Q: What surface of the target does this nanobody cover?

A: It covers a stretch of strands, with the loops and helix residues around them, on the pyrimidine (deoxy)nucleoside triphosphate pyrophosphohydrolase from Halolamina. All structures and binding changes here are computed predictions rather than observations.

Q: The target sequence is MSRQFAVTQKAVLFGPERRLLLLENEAGVWELPGGQLHTGEQPVPGLQRAIRETTGLDASVDGPILNSAWEIDEGGAFAAVYRARSPTEQATLAGDHVRAVWLAPDEALERDLNSTQKRAIELAGDS

The starting binder is EVQLLESGGGEVQPGGSLRLSCAASGFTSSNDITSWYRQAPGKQREWVSVIGSDGSTLYAESVKGRFTISRDNAKNTLYLQMSSLRAEDTAVYYCAKLDLGSSEPARRYWGQGTLVTVKP

A model of the two together, with the target as the first chain:
């Protein structure tokens, strides 16, 4: 039976100074770190792999904060956002991300993020 | 800046074959879905095929068994192998990337298109 959902996972990833990481892609769009879950991966290892591949960081991942699903032309999409911690802010960008910034939650909320990511940041910041 | 550049279009006889390529820069493969679309004259753009980051594939019913999507991650290039072409496959073919992490609903980025003409 064909699988029709793309599953993406994101992290509100805090460094040691209580700032979270945002990445800017080549299109100028800001987003939380993460990536797609691969077939056969468990959620937390998959998210840790995606974060390491894009930022070089080793994240400790907590349980999910929220999730969302919507339709796309290819079928469906599902997103889950987790709270996570990095022992350092020393990111080494790979792939198509051009900038990494560490921001306090209220500063991060001023960036042009989608509503799911903004809600996740609010929840992770102990509101 | 995100750039998607299609190539490989041209004229072909019915029953013939073509291979389309899409060279991509920008999005990482870990966050993106890449797809082919087409738009015949006077019609709405329609989805043709998709390949996920894990290599899974799906096809529109009208092209199943005739078209094959693939990707070369080292070259950041998407392919569409088209076989058993029919007159109704005549269209401008577009490569597209879907960014699941940046938008709600997800934002799609498009190439310029490459024309495929199957002679009547």
């Amino acid at each position: 039976m064909s699988r029709q959902f793309a599953v993406t996972q994101k992290a509100v990833l805090f460094g040691p100074e209580r700032r979270l990481l945002l990445l800017e892609n080549e299109a100028g769009v800001w987003e939380l770190p993460g990536g797609q879950l691969h077939t056969g991966e468990q959620p937390v290892p998959g998210l840790q792999r995606a974060i390491r591949e894009t930022t070089g960081l080793d994240a400790s991942v907590d349980g999910p904060i929220l999730n969302s699903a919507w339709e796309i032309d290819e079928g469906g999409a599902f997103a889950a956002v987790y709270r996570a911690r990095s022992p350092t802010e020393q990111a080494t960008l790979a792939g198509d991300h051009v900038r990494a910034v560490w921001l306090a939650p209220d500063e991060a909320l001023e960036r042009d993020l989608n509503s799911t990511q903004k809600r996740a940041i609010e929840l992770a910041g102990d509101s | 800046e995100v750039q998607l550049l299609e190539s490989g279009g041209g004229e072909v006889q019915p029953g013939g074959s073509l291979r389309l390529s899409c060279a991509a820069s920008g999005f990482t493969s870990s966050n993106d879905i890449t797809s082919w679309y087409r738009q015949a004259p006077g019609k709405q753009r329609e989805w043709v095929s998709v390949i996920g980051s894990d290599g899974s594939t799906l096809y529109a019913e009208s092209v199943k068994g005739r078209f094959t999507i693939s990707r070369d991650n080292a070259k950041n290039t998407l392919y569409l192998q088209m076989s058993s072409l029919r007159a109704e496959d005549t269209a401008v073919y577009y490569c597209a990337k879907l960014d699941l992490g940046s938008s709600e609903p997800a934002r799609r980025y498009w190439g310029q298109g490459t024309l495929v003409t199957v002679k009547p």

Numbering runs sequentially along each chain, and each trial mutates the best binder so far, the working design. How does lysine 97 to histidine, in CDR3, compare with it?

A: It ranks worse. Lys97 only grazes the target's Asp96, and the histidine variant has no reliable pose. Losing a positive charge near that acid may be the cost.

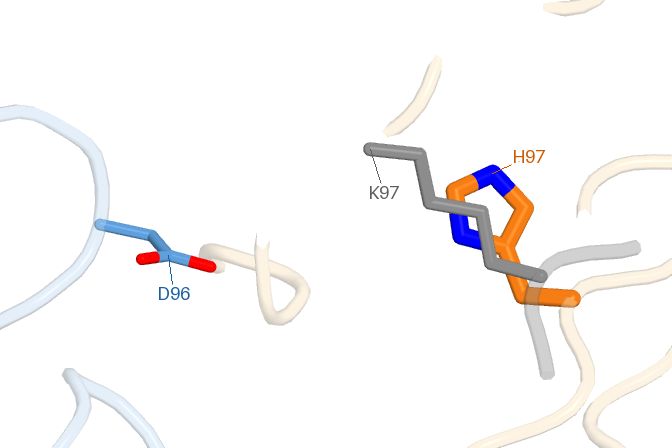
Lysine 97 to histidine, with the old side chain gray, the new one orange and target Asp96 blue. Each close-up shows one of several predicted models, with close polar atoms joined by dashes; the text goes by what most predictions agree on, which may be fewer bonds.

Q: What about serine 29 to glycine in CDR1, with leucine 100 to aspartate in CDR3?

A: The pair is expected to hurt. Ser29 has no steady partner, while Leu100 lightly touches target Ala6, Thr8, Trp70 and Ala77. The variant cannot be placed confidently. A charge may suit that largely nonpolar patch poorly, but glycine could also loosen CDR1.

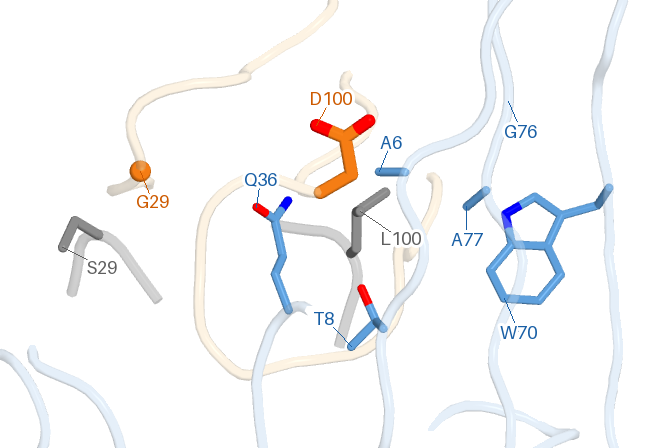
Serine 29 to glycine and leucine 100 to aspartate, with target Ala6, Thr8, Gln36 and Trp70.

Q: And serine 53 to threonine, in CDR2?

A: The ranking hardly moves. Ser53 brushes target Gln36 and His38, whereas threonine hydrogen bonds to His38. The backbone of binder Gly101 also trades target Gln117 for Lys10, with no evident net benefit.

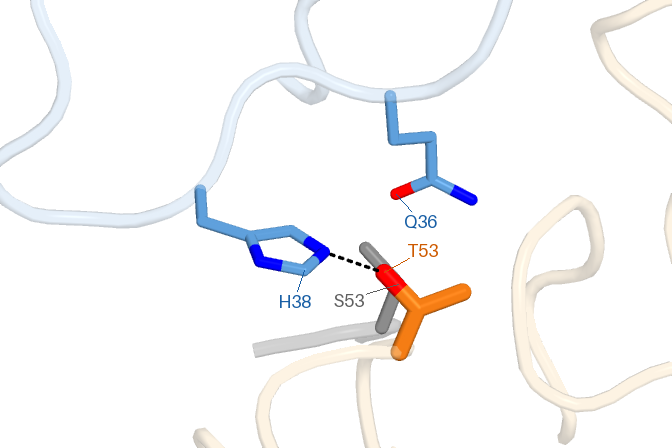
Serine 53 to threonine, with target Gln36 and His38.

Q: How does leucine 98 to valine, in CDR3, fare?

A: It ranks lower. Leu98 rests against target Ile72. The shorter valine may not reach it, though there is no dependable pose to confirm that.

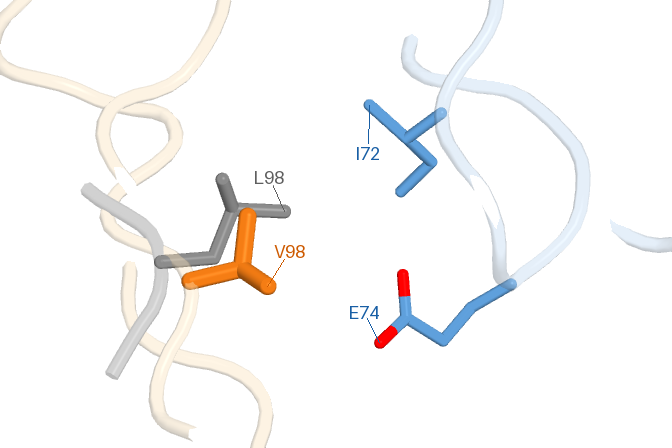
Leucine 98 to valine, with target Ile72 and Glu74.

Q: What does serine 53 to asparagine do?

A: It ranks about the same, so the starting binder remains the working design. Asparagine lies against target Gln36, and binder Gly101 gains a backbone hydrogen bond to target Asn114, without apparent advantage.

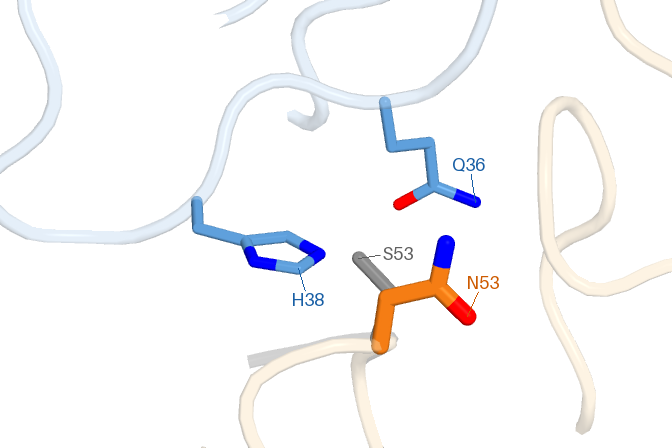
Serine 53 to asparagine, with target Gln36 and His38.

Q: And serine 103 to leucine, in CDR3?

A: This ranks far better and becomes the working design. Ser103 offers a backbone hydrogen bond to target Asn114, whereas leucine nestles among target Lys10, Ala79, Thr116 and Gln117. It probably fills a pocket that serine leaves empty, since even polar residues offer carbon surfaces for packing. Its binder neighbors adjust: Ser102 leaves target Val29 and takes over the Asn114 bond, and Glu104 moves its packing from target Asn114 to Trp70.

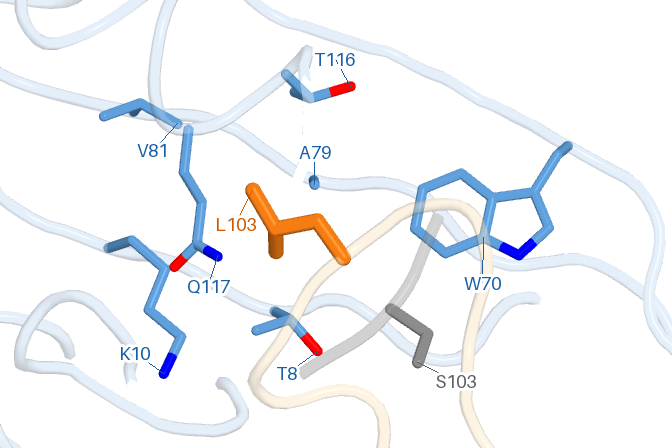
Serine 103 to leucine, with the old binder overlaid on the new pose beside target Lys10, Ala79, Thr116 and Gln117.

Q: What happens with arginine 107 to serine, in the same loop?

A: It ranks higher and is kept. Arg107 leans on target Val29, while serine has no lasting contact. Elsewhere, binder Leu100 settles on target Thr8, and binder Leu103 reaches target Val81 and forms a backbone hydrogen bond to Ser68, although binder Gly101 and Glu104 lose contacts. Removing the long, charged side chain may let the loop seat better.

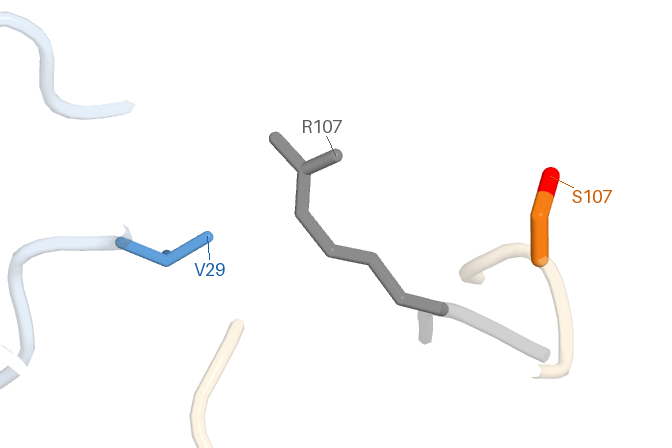
Arginine 107 to serine, with target Val29.

Q: How about leucine 100 to arginine with serine 102 to histidine?

A: Together they are predicted to destabilize the complex greatly. In the working design, Leu100 contacts target Thr8 and the Ser102 backbone bonds to target Asn114. The variant yields no trustworthy pose. Crowding by either larger side chain is plausible, but their effects cannot be separated.

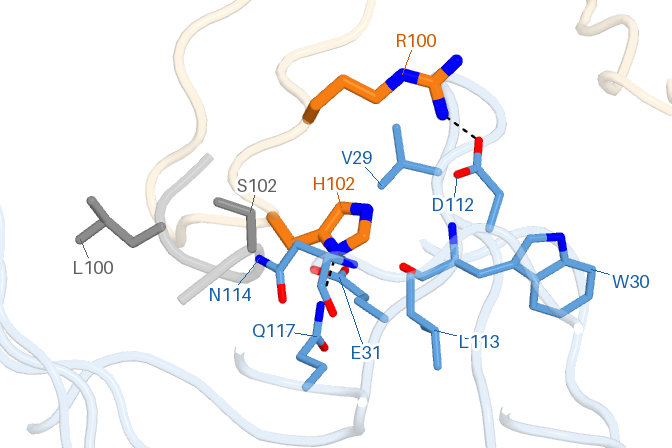
Leucine 100 to arginine and serine 102 to histidine, with target Val29, Glu31, Asn114 and Gln117.

Q: And arginine 108 to valine with tyrosine 109 to aspartate, at the end of CDR3?

A: That variant ranks far worse. Arg108 forms salt bridges with target Asp73 and Glu74, and Tyr109 skims target Ala27 and Val29. Neither replacement holds a contact, and binder Ile33 also loses target Glu74. The missing charge pairing is a likely cause, though the added acid may contribute.

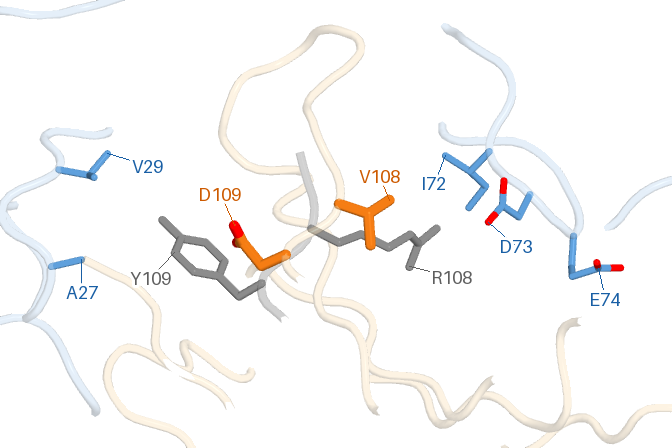
Arginine 108 to valine and tyrosine 109 to aspartate, with target Ala27, Val29, Asp73 and Glu74.

Q: What of glycine 26 to isoleucine in CDR1, with arginine 108 to glutamine?

A: It ranks much lower. Ile26 packs against target Glu26 and Asp96, which glycine scarcely reaches, but neutral Gln108 keeps only faint contact with target Asp73 and Glu74. Both trials that remove Arg108 fare badly, suggesting that its charge matters, although neither isolates it.

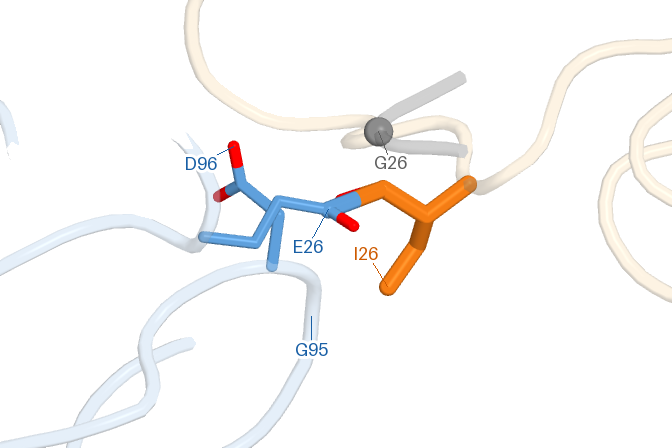
Glycine 26 to isoleucine, with target Glu26, Gly95 and Asp96.

Q: How do aspartate 32 to tyrosine in CDR1 and glycine 52 to phenylalanine in CDR2 fare?

A: They are predicted to stabilize the complex, and both join the working design. Tyr32 keeps the backbone hydrogen bond to target Gln36 and adds a bond to target Asn25. Phe52 covers target Ala6, whereas glycine merely grazes Gln36. Binder Gly26, Thr28 and Ser53 gain contacts too. The rings may fill spare space, and removing an acid near target Asp96 may ease repulsion, but the credit belongs to the pair.

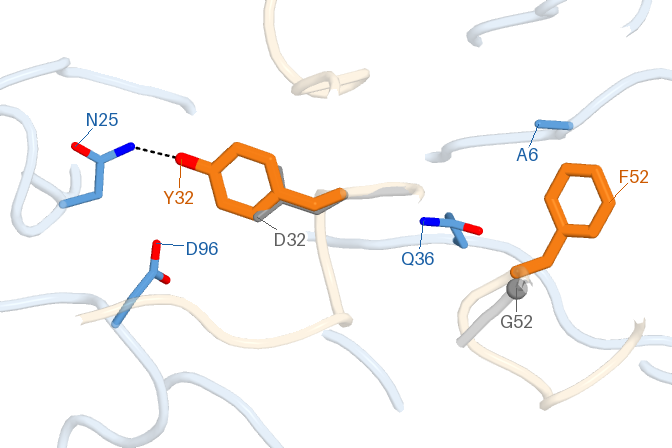
Aspartate 32 to tyrosine and glycine 52 to phenylalanine, with target Ala6, Asn25, Gln36 and Asp96.

Q: And serine 107 to isoleucine?

A: The rank is essentially unchanged, so serine stays. Isoleucine restores packing on target Val29, while other contacts come and go. This suggests that the earlier gain comes from removing arginine, and that touching Val29 matters little.

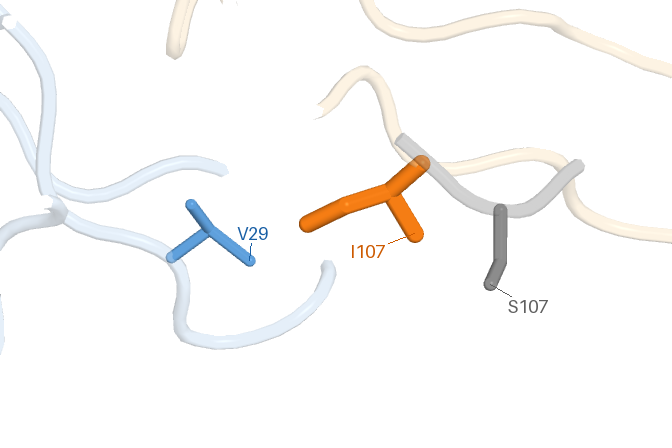
Serine 107 to isoleucine, with target Val29.

Q: What about threonine 28 to leucine with serine 30 to aspartate, both in CDR1?

A: They rank about level with the working design and are not kept. Leu28 gives up threonine's packing on target Gly95 and Asp96. Asp30 still bonds to target Gln36, and adds packing there and on Gly35, plus a hydrogen bond to His38. The gains and losses may cancel, or all be minor.

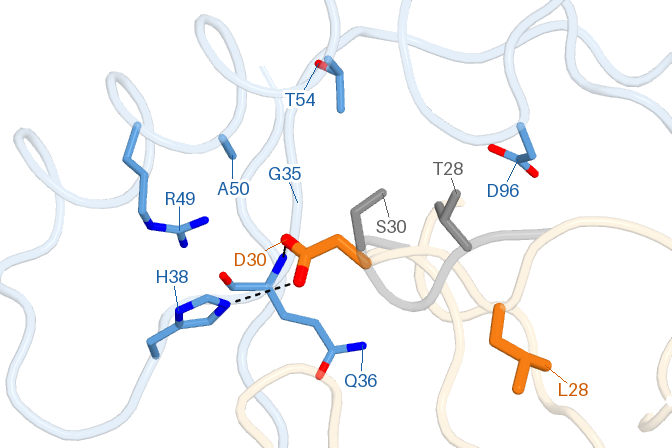
Threonine 28 to leucine and serine 30 to aspartate, with target Gly35, Gln36, His38 and Asp96.

Q: And serine 29 to aspartate?

A: It is expected neither to help nor to hurt. Serine just brushes target Gln36. Aspartate lies against target Asp96, but its charge sits near that acid and target Glu31, so repulsion may offset the packing.

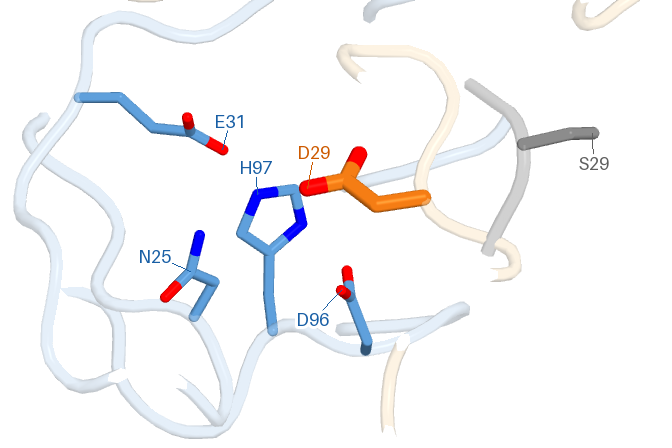
Serine 29 to aspartate, with target Asn25, Glu31, Asp96 and His97.

Q: What comes of asparagine 31 to aspartate in CDR1, with serine 102 to leucine?

A: These mutations are expected to hurt badly. Asn31 hydrogen bonds to target Lys10 and Glu31, while aspartate manages only slight contact with target Gln36. Leu102 retains the backbone bond to target Asn114 and adds packing on Val29. Binder Val2, Gly26 and Thr28 lose contacts. Repulsion from target Glu31 could be responsible, though leucine may share the blame.

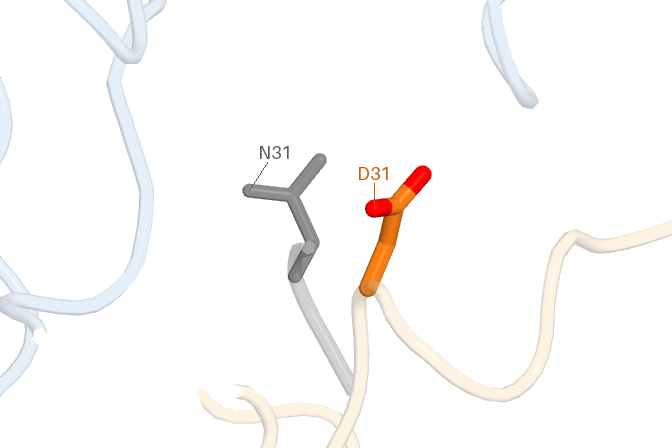
Asparagine 31 to aspartate, with the old binder overlaid on the new pose and no target residue close enough to draw.

Q: How does threonine 28 to isoleucine compare?

A: It ranks much the same, and threonine stays. The packing on target Gly95 and Asp96 disappears, while binder Ser29 and Ser30 gain hydrogen bonds to target Asp96 and Gln36, respectively. Threonine's contacts again look replaceable.

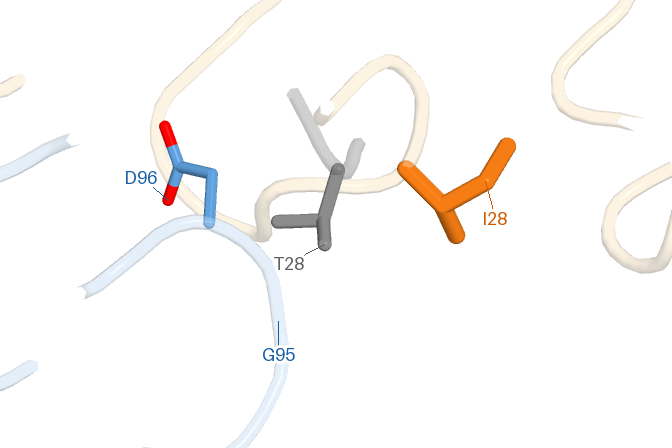
Threonine 28 to isoleucine, with target Gly95 and Asp96.

Q: And asparagine 31 to phenylalanine, with proline 105 to glutamate in CDR3?

A: The combination ranks far lower. Phe31 loses the hydrogen bonds to target Lys10 and Glu31 and finds no steady partner. Glu105 hardly reaches target Trp70, against which proline rests. The pose shifts, and new contacts from binder Ile33, Phe52 and Ser53 apparently fail to compensate. Lost polar bonds, a floppier CDR3 or both could explain it.

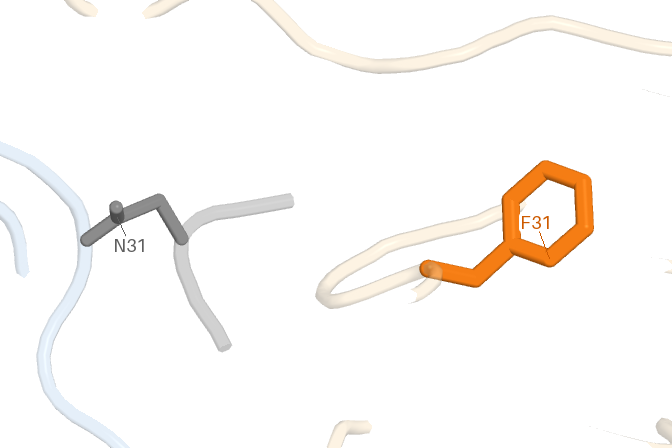
Asparagine 31 to phenylalanine, with the old binder overlaid on the new pose and no target residue near enough to show.

Q: Which design ranks best overall?

A: The one carrying serine 103 to leucine, arginine 107 to serine, aspartate 32 to tyrosine and glycine 52 to phenylalanine. It ranks far better than the start, and its interface is predicted with confidence.

Its sequence is EVQLLESGGGEVQPGGSLRLSCAASGFTSSNYITSWYRQAPGKQREWVSVIFSDGSTLYAESVKGRFTISRDNAKNTLYLQMSSLRAEDTAVYYCAKLDLGSLEPASRYWGQGTLVTVKP

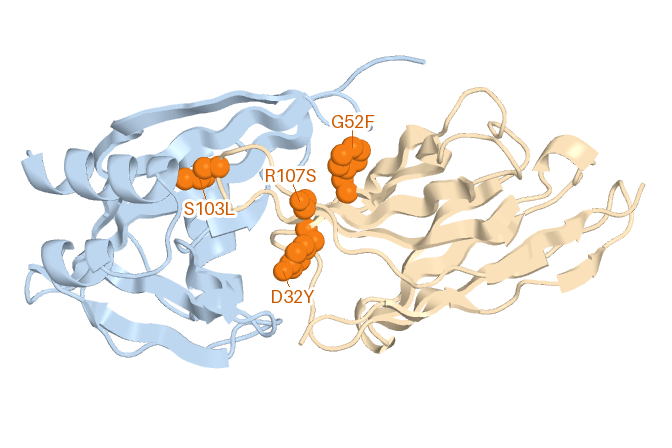
The whole final complex, with the target pale blue, the binder pale orange and side chains that differ from the start as orange spheres.

Q: What does this target want from a binder?

A: The predictions most clearly favor hydrophobic packing from CDR3: leucine at binder position 103, among target Lys10, Val81, Thr116 and Gln117, and leucine over valine at 98, against target Ile72. They also favor the aromatic pair Tyr32 and Phe52 on the binder, and serine or isoleucine over arginine at 107.

With less certainty, because the mutations come in pairs, they favor keeping the binder's positive Arg108 beside target Asp73 and Glu74, its neutral, polar Asn31 by target Lys10 and Glu31, its nonpolar Leu100 and Pro105, and its small Ser102. Variants that put a charge at binder position 31, 100 or 105, or remove it at 108, all rank lower, so those changes look best avoided. Binder positions 28 and 53 tolerate the substitutions tried, and an extra modelled contact alone is no assurance of a higher rank.